# Antibody Fv design against sporulation protein YqfC

The target is sporulation protein YqfC from Candidatus Epulonipiscium sp.

Target sequence: MRRKKRVVPKPETSQEVKKKMANWFEIPKEVVLDLPVLTLMGQEEIHIENYKGMIEYNEERMRVSTTCGILKIEGRGLHLKMMTTENLIITGTLLRIEYMG

Starting Fv: VH: DVQLQESGPSLVKPSQTLSLTCSVTGDSDSVNAVSWIRKFPGNRLEYMGYVDNGDDTYYNPSLKSRISITRDTSKNQYYLDLNSVTTEDTATYYCANLELEYWGQGTLVTVSA VL: DIVLTQSPATLSVTPGNSVSLSCRASQSIIILLHWYQQKSHESPRLLIKFASESVSGIPSRFSGSGSGTDFTLSINSVETEDFGMYFCQQGLSTPYTFGGGTKLEIK

A model of the two together, with the target as the first chain:
């Protein structure tokens, strides 16, 4: 990560993250609860919340249905680290993430 | 609330192309793709494939050389073409959303000389 | 393809009794197992998704359990409207596949 002094690229504090989360509460909860939420940890892990289903699952490609369309994840060594009715965690070398449509 | 309905001929001769239409009404914007599924006599279900809202398709390898799934965005209609049918293609054909949550009523297609 | 094996093929039951239907996958499908009911002349009706998640509008007497390769649909106190075919379906990867079905019939 490149820094410094440039406030925009500075790491966010916990309170700054919470303020961004609070701005989301101005959006109707009905809309926010419908949306998939994608969280990337570097190029090695992606957490997907509020998915609708799985379409394709192998070490090079995963396709996930969401309310925003079909999400395609491409990479190498892709594995499902965790899956619940609401959440997916995919690990591996993540190369491309795109919505189809 | 999404409604799907199949339409097309109920009788097709061997070697012809089976062509069906799926009409989607209601909350059609929530449908990412339309799937086709068939149920053979004897209660065996087979997933045939889908077309998504970007016109990408998936076809079951068992049907790949014979199947085409397309759509008309202006009509919210989705089409199944199955070429070179035989009596073994006799089945009830369904369209559904990608997650197989909403299904049409099904249409029986008989392939007979 | 992922093969789903349902057992028993036919299950005869007196209304009021409870039953369990089995679905076994040829490889792990994690929790991506869905259950359907299909009555004569009707389309399949989704009962349970993700092995155990309830579906809106489905009676609470239907429940699902399992993960990996072994899954169970339970019907607590079968009612007369429950008779028909039951299918499991794997939703992990296309082509999606279905079990051969269990016919639930009156004893």
């Amino acid at each position: 990560m490149r820094r410094k002094k440039r406030v925009v690229p500075k790491p966010e504090t916990s309170q700054e993250v919470k303020k961004k989360m609070a701005n989301w509460f101005e959006i109707p909860k009905e809309v926010v609860l419908d949306l998939p939420v994608l969280t990337l940890m570097g190029q090695e892990e992606i957490h997907i919340e509020n998915y609708k289903g799985m379409i394709e699952y192998n070490e090079e490609r995963m396709r996930v249905s969401t309310t925003c369309g079909i999400l395609k994840i491409e990479g190498r060594g892709l594995h499902l680290k965790m899956m619940t009715t609401e959440n997916l965690i995919i690990t591996g070398t993540l190369l491309r993430i795109e919505y189809m449509g | 609330d999404v409604q799907l309905q199949e339409s097309g001929p109920s009788l097709v001769k061997p070697s012809q192309t089976l062509s069906l239409t799926c009409s989607v009404t209601g909350d059609s914007d929530s449908v990412n793709a339309v799937s086709w599924i068939r149920k053979f006599p004897g209660n065996r279900l087979e997933y045939m494939g889908y077309v998504d809202n970007g016109d990408d398709t998936y076809y079951n390898p068992s049907l790949k050389s014979r199947i085409s799934i397309t759509r008309d965005t202006s009509k919210n209609q989705y089409y199944l073409d199955l070429n070179s049918v035989t009596t073994e293609d006799t089945a009830t054909y369904y369209c559904a959303n990608l997650e197989l949550e909403y299904w049409g009523q099904g249409t029986l297609v008989t392939v007979s000389a | 393809d992922i093969v789903l094996t349902q057992s028993p093929a036919t299950l005869s039951v007196t209304p009021g009794n409870s039953v369990s239907l089995s679905c076994r996958a040829s490889q792990s499908i994690i929790i991506l197992l869905h259950w359907y009911q299909q009555k004569s002349h009707e389309s399949p009706r989704l009962l349970i998704k993700f092995a155990s998640e309830s579906v809106s509008g489905i009676p609470s007497r239907f429940s699902g359990s399992g993960s990996g390769t072994d899954f169970t649909l339970s019907i607590n106190s079968v009612e007369t409207e429950d008779f028909g075919m039951y299918f499991c379906q794997q939703g992990l990867s296309t082509p999606y596949t279905f079990g051969g079905g269990t016919k639930l019939e009156i004893k």

Every structure and outcome here is a computational prediction, and no binding has been measured.

## The light-chain loops

Trial 1 makes the mutation L:Thr94→Val in CDR-L3 (H: and L: mark the antibody's heavy and light chains, each numbered sequentially; target residues have no prefix). The threonine hydrogen-bonds to the backbone of Ile55 through both its main chain and its side chain. Given this mutation, the variant is expected to surpass the starting design in binding the target, and it becomes the working design.

Valine keeps the main-chain bond and gives up the other, while H:Asp52 loses a salt bridge to Arg63. The contacts do not explain the gain, though a nonpolar group of threonine's shape may be a better neighbour for Ile55.

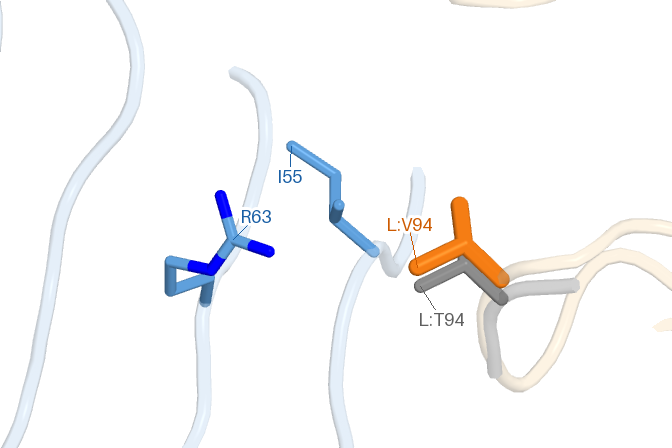
L:Thr94→Val with target Ile55 and Arg63; in the close-ups the old side chain is gray, the new one orange and the target's residues blue. These views use one predicted model apiece and draw its polar contacts as dashes; the discussion ignores those that don't recur across predictions.

Trial 2 tests L:Phe50→Tyr in CDR-L2, where the ring lies against Tyr51 and Thr85. With the added hydroxyl, the complex is predicted to be far less stable, so phenylalanine stays.

Tyrosine keeps both neighbours and adds a hydrogen bond to the Lys52 backbone, which leaves no obvious cause for the drop. Perhaps the bond does not repay the cost of crowding the hydroxyl in and stripping away its water.

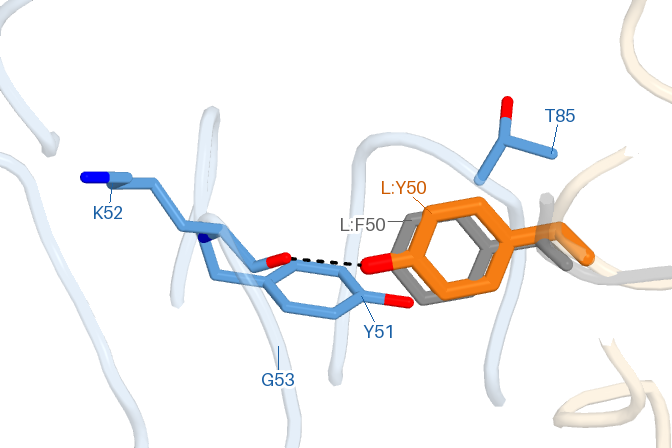
L:Phe50→Tyr with target Tyr51, Lys52, Gly53 and Thr85.

Trial 3 is L:Leu32→Tyr, at a CDR-L1 position touching Met54 and Met83. Following this mutation, the modelled complex shows essentially unchanged binding, and leucine is retained.

The tyrosine still meets Met54 but trades Met83 for packing and a hydrogen bond with Tyr51, which L:Phe50 no longer touches. Across the interface, H:Tyr50 reaches Ile70, H:Asn32 swaps a bond to Ser65 for one to the Thr67 backbone, and H:Ser30 releases Lys52. These gains and losses probably cancel.

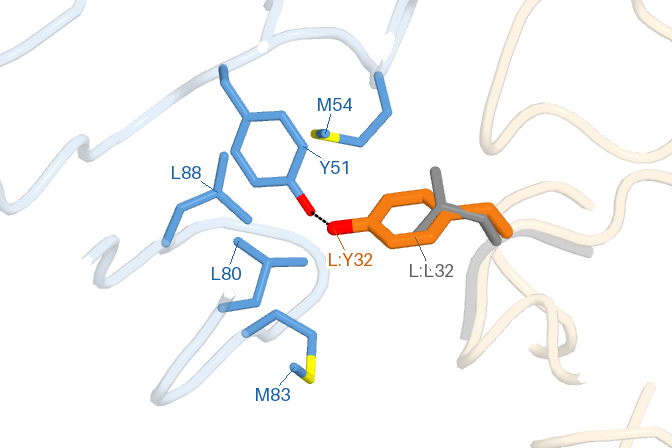
L:Leu32→Tyr with target Tyr51, Met54, Leu80, Met83 and Leu88.

Trial 4 introduces L:Leu92→Ser in CDR-L3, where leucine rests against Tyr57. The variant is expected to fall short of the working design in binding and is set aside.

Serine only grazes Tyr57. The likely cost is the lost hydrophobic cover over the aromatic ring, which a short polar side chain cannot supply.

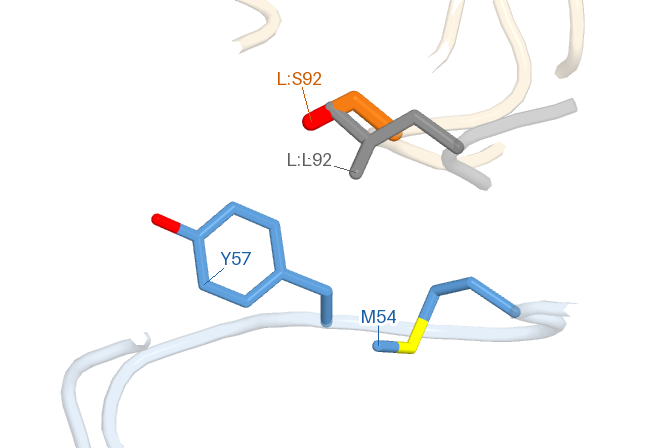
L:Leu92→Ser with target Met54 and Tyr57.

## CDR-H2 and the two CDR1 loops

Trial 5 tries H:Tyr50→Trp in CDR-H2. The tyrosine leans on Ile55 and hydrogen-bonds to Arg63. Assuming the binder acquires this mutation, the complex is predicted to be much less stable, and tyrosine remains.

The variant has no reliable docked position, so its contacts cannot be read. One plausible explanation is that the larger indole does not fit the space beside Ile55.

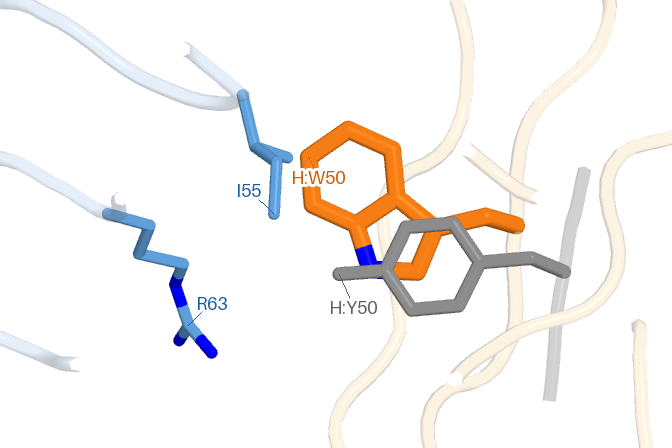
H:Tyr50→Trp with target Ile55 and Arg63.

Trial 6 combines H:Ser30→Arg in CDR-H1 with H:Asp52→Ser in CDR-H2. The serine has a backbone hydrogen bond with Lys52, and the aspartate sits against Ile70. Following both mutations, the complex shows improved predicted binding, and the pair enters the working design.

Neither new residue does much directly: H:Arg30 brushes Lys52, and H:Ser52 skims Ile70, Met100 and Gly101. Around them, H:Asp56 forms a salt bridge with Arg63, H:Tyr50 exchanges its Arg63 bond for contact with Ile70, and H:Asn32 loses its bond to Ser65. The benefit may come from this rearrangement or from removing a charge beside hydrophobic Ile70, but neither mutation can be credited alone.

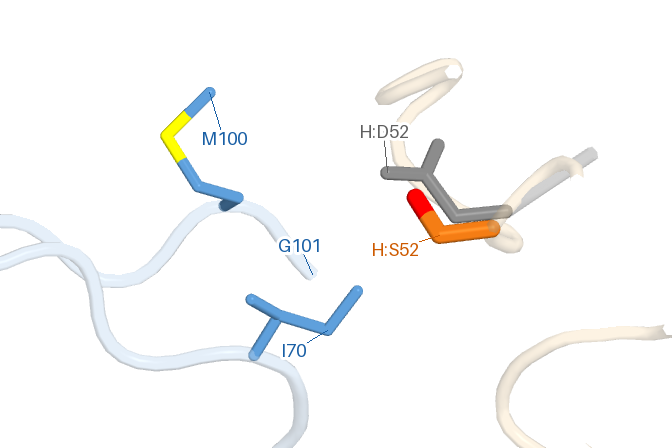
H:Asp52→Ser with target Ile70, Met100 and Gly101.

Trial 7 pairs H:Tyr50→Glu with L:Ile31→Leu. The tyrosine now spans Ile55 and Ile70, while the CDR-L1 isoleucine nestles against Met83, Thr84 and Thr85. Given these mutations, the variant is expected to bind far more weakly than the working design, and neither is kept.

No dependable binding geometry emerges. A carboxylate is a poor chemical match for two isoleucines, making glutamate the natural suspect, but the altered branching at L:31 could also contribute.

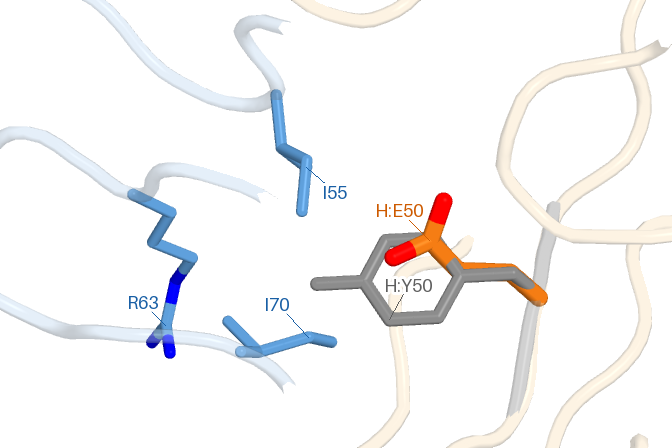
H:Tyr50→Glu, overlaid on the earlier design's pose, with target Ile55, Arg63 and Ile70.

Trial 8 makes H:Ser52→Leu together with L:Ile30→Phe. The serine lies at the fringe of Ile70, Met100 and Gly101, and the CDR-L1 isoleucine contacts Met83. With both in place, the complex is predicted to be about as stable as before, so the working design stands.

L:Phe30 leaves Met83 for Tyr57 and Leu80, and H:Leu52 presses against Ile70 and Gly101. H:Tyr50 shifts from Ile70 back to bonding with Arg63, while the H:Asp56 salt bridge and the bond from H:Asn32 to the Thr66 backbone disappear. The new packing seems to be offset by these losses.

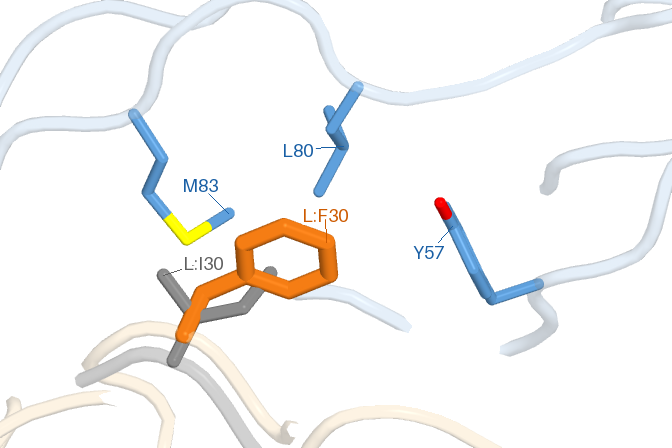
L:Ile30→Phe with target Tyr57, Leu80 and Met83.

## The CDR3 loops and CDR-L1

Trial 9 tests H:Leu98→Trp in CDR-H3, where leucine touches Ile55 and Ile70. Following this mutation, the modelled complex shows severely impaired binding, and the variant is discarded.

Tryptophan keeps both isoleucines and extends to Ser65, but H:Asn32 loses its bond to the Thr66 backbone. The ring is probably too bulky for this spot and disturbs its surroundings, even though it touches more of the target.

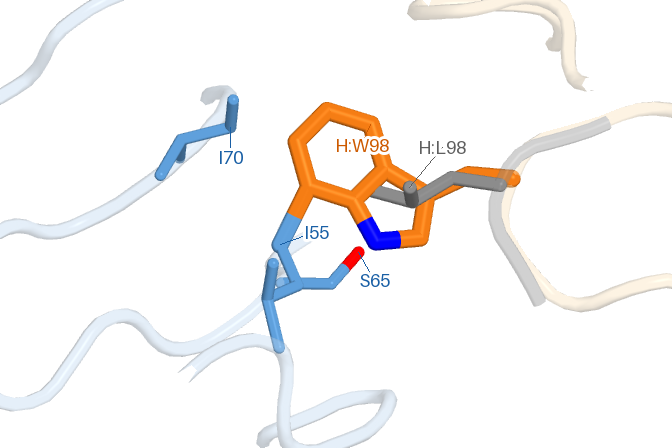
H:Leu98→Trp with target Ile55, Ser65 and Ile70.

Trial 10 is L:Gly91→Leu, at a CDR-L3 position in only marginal contact with Met54. The variant is expected to bind less well than the working design, so glycine is kept.

Leucine gets no better hold on Met54, and the contacts offer no explanation. The loop may need glycine's flexibility, or may lack room for a leucine side chain.

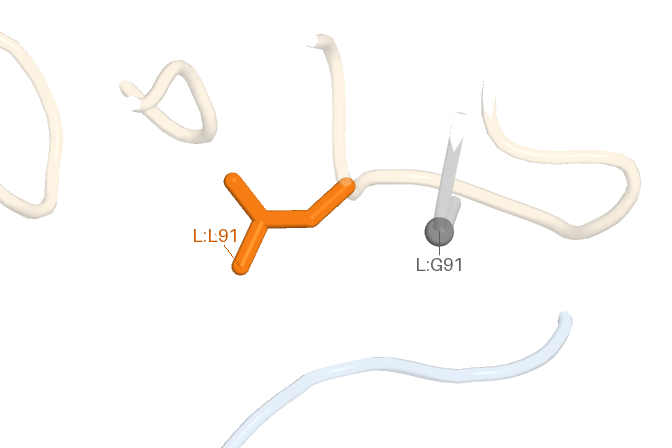
L:Gly91→Leu, with no target residue near enough to be drawn.

Trial 11 makes L:Ile30→Phe on its own, replacing the isoleucine that contacts Met83. Assuming the binder acquires just this mutation, the complex is predicted to be more stable, and L:Phe30 joins the working design.

The ring again settles against Tyr57 and Leu80, and L:Ser93 now lies along Glu56 and Tyr57. An aromatic side chain appears to suit this aromatic and aliphatic patch, and may help seat CDR-L3. By comparison, H:Leu52 probably cancelled the benefit in trial 8.

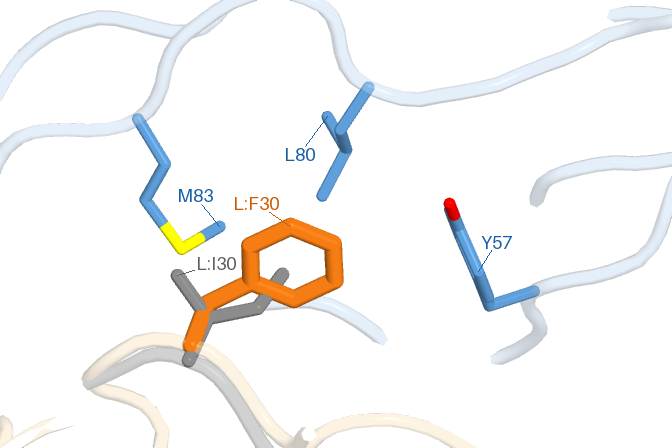
L:Ile30→Phe with target Tyr57, Leu80 and Met83.

Trial 12 combines H:Ser52→Glu with L:Val94→Leu. The serine is still only loosely near Ile70, Met100 and Gly101; the valine now has side-chain contact with Ile55 as well as its main-chain bond. Following these mutations, the complex shows weaker predicted binding, and both are dropped.

L:Leu94 preserves the Ile55 contacts and H:Glu52 meets Ile70, while H:Asn32 gains a bond to the Thr67 backbone and H:Tyr50 one to Arg63. However, L:Ser93 loses its packing with Glu56 and Tyr57 and a hydrogen bond to the Tyr57 backbone. The longer leucine may displace its neighbour, or the charge may sit badly by Ile70; the trial cannot separate the two.

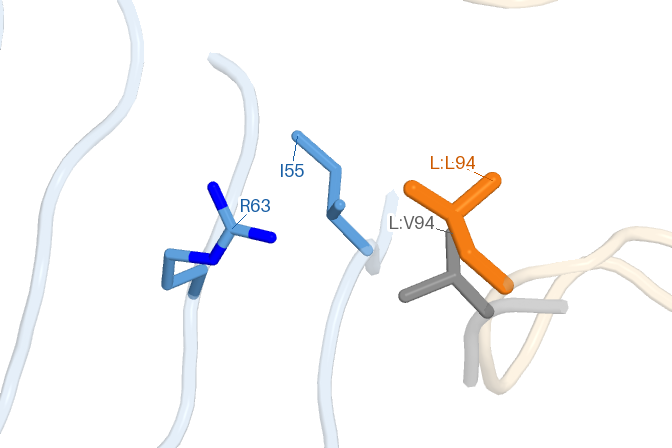
L:Val94→Leu with target Ile55 and Arg63.

Trial 13 changes CDR-L3 with L:Ser93→Arg and L:Tyr96→Glu. The serine touches Glu56 and Tyr57 and bonds to the Tyr57 backbone, and the tyrosine bonds to the Met54 backbone. Given this pair, the variant is expected to fall far short of the working design in binding, and it goes no further.

Arginine stays beside Glu56 without forming a salt bridge and lets go of Tyr57. Glutamate hardly reaches Met54, and L:Val94 loses its side-chain contact with Ile55. H:Asn32 picks up Gly69, but the two mutations together likely undo much of the loop's grip on this strand.

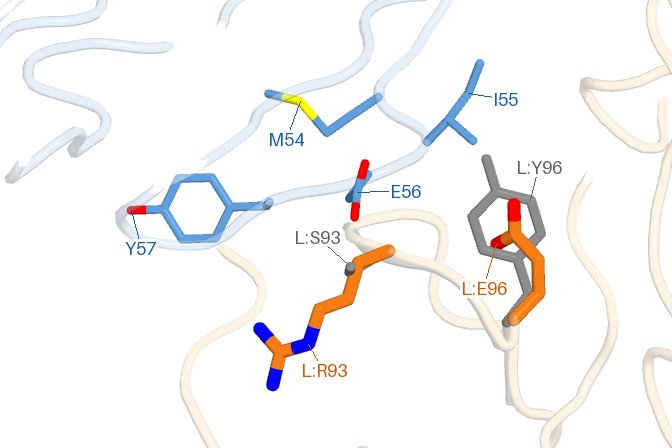
L:Ser93→Arg and L:Tyr96→Glu with target Met54, Ile55, Glu56 and Tyr57.

## CDR-H2 beside Ile55 and Ile70

Trial 14 tries H:Ser52→Gly, removing the side chain that skims Ile70, Met100 and Gly101. The complex is predicted to be roughly as stable as before, and serine stays.

Glycine makes no lasting contact with the target, and H:Asn32 comes to rest on Gly69. The serine side chain seems to contribute little of its own.

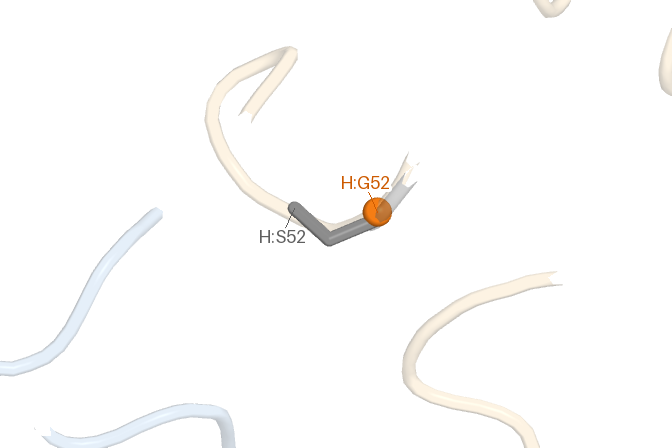
H:Ser52→Gly, with the earlier binder overlaid on the new pose and no target residue near enough to be drawn.

Trial 15 makes H:Tyr50→Gly, removing the ring that covers Ile55 and Ile70. Following this mutation, the modelled complex shows impaired binding, so tyrosine is retained.

Glycine has no persistent target contact, and L:Ser93 loses its packing against Tyr57. H:Tyr58 now meets Ile55 and Arg63, perhaps compensating in part, which could explain why the penalty is milder than with tryptophan. The position appears to favor a ring of tyrosine's size.

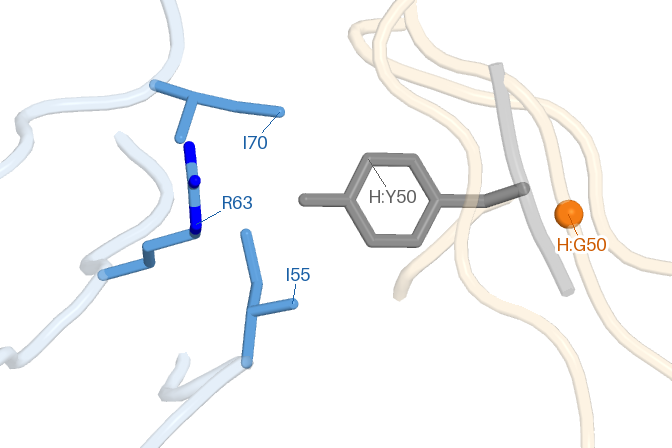
H:Tyr50→Gly with target Ile55, Arg63 and Ile70.

## What the target wants from a binder

The best design overall comes from trial 11 and carries H:Ser30→Arg, H:Asp52→Ser, L:Ile30→Phe and L:Thr94→Val. Its interface is modelled with confidence, and it is predicted to bind far better than the starting Fv.

Final Fv: VH: DVQLQESGPSLVKPSQTLSLTCSVTGDSDRVNAVSWIRKFPGNRLEYMGYVSNGDDTYYNPSLKSRISITRDTSKNQYYLDLNSVTTEDTATYYCANLELEYWGQGTLVTVSA VL: DIVLTQSPATLSVTPGNSVSLSCRASQSIFILLHWYQQKSHESPRLLIKFASESVSGIPSRFSGSGSGTDFTLSINSVETEDFGMYFCQQGLSVPYTFGGGTKLEIK

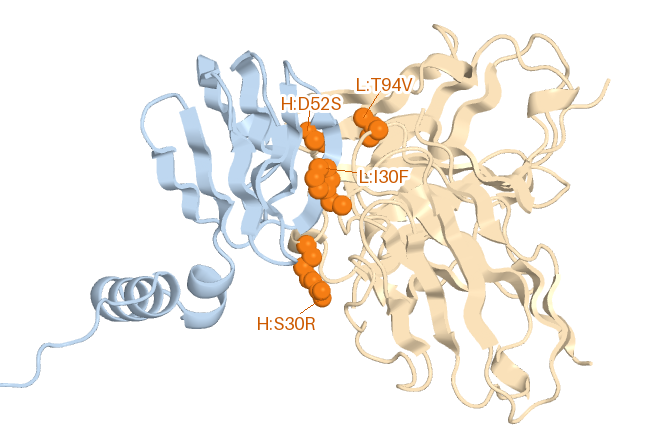
The whole final complex, with the target pale blue, the binder pale orange and side chains that differ from the start as orange spheres.

The predictions favor closely fitted hydrophobic contact around the target strand that includes Met54 to Tyr57. Ile55 and Ile70 take tyrosine at H:50 and leucine at H:98, with valine at L:94 also meeting Ile55. Tyr57 is best served by leucine at L:92 and phenylalanine at L:30, which also reaches Leu80. Nonpolar L:Ile31, L:Leu32 and L:Phe50 cover Tyr51, Met54 and Met83 to Thr85, although tyrosine is tolerated at L:32.

The favored design also hydrogen-bonds to the strand's backbone, with L:Tyr96 at Met54, the L:Val94 main chain at Ile55 and L:Ser93 at Tyr57. H:Asp56 pairs with Arg63, and H:Glu99 pairs with Lys52 and bonds to Ser65, though neither acidic residue is varied in these trials. Small, uncharged residues suit H:52, and glycine is preferred to leucine at L:91.

The predictions argue against tryptophan at H:50 or H:98, tyrosine at L:50, and cutting back H:Tyr50 or L:Leu92. Charges introduced beside Ile70 or in CDR-L3 also fare poorly, although each is tested only alongside another mutation. On this surface, an extra contact or hydrogen bond is not by itself a sign of better predicted binding.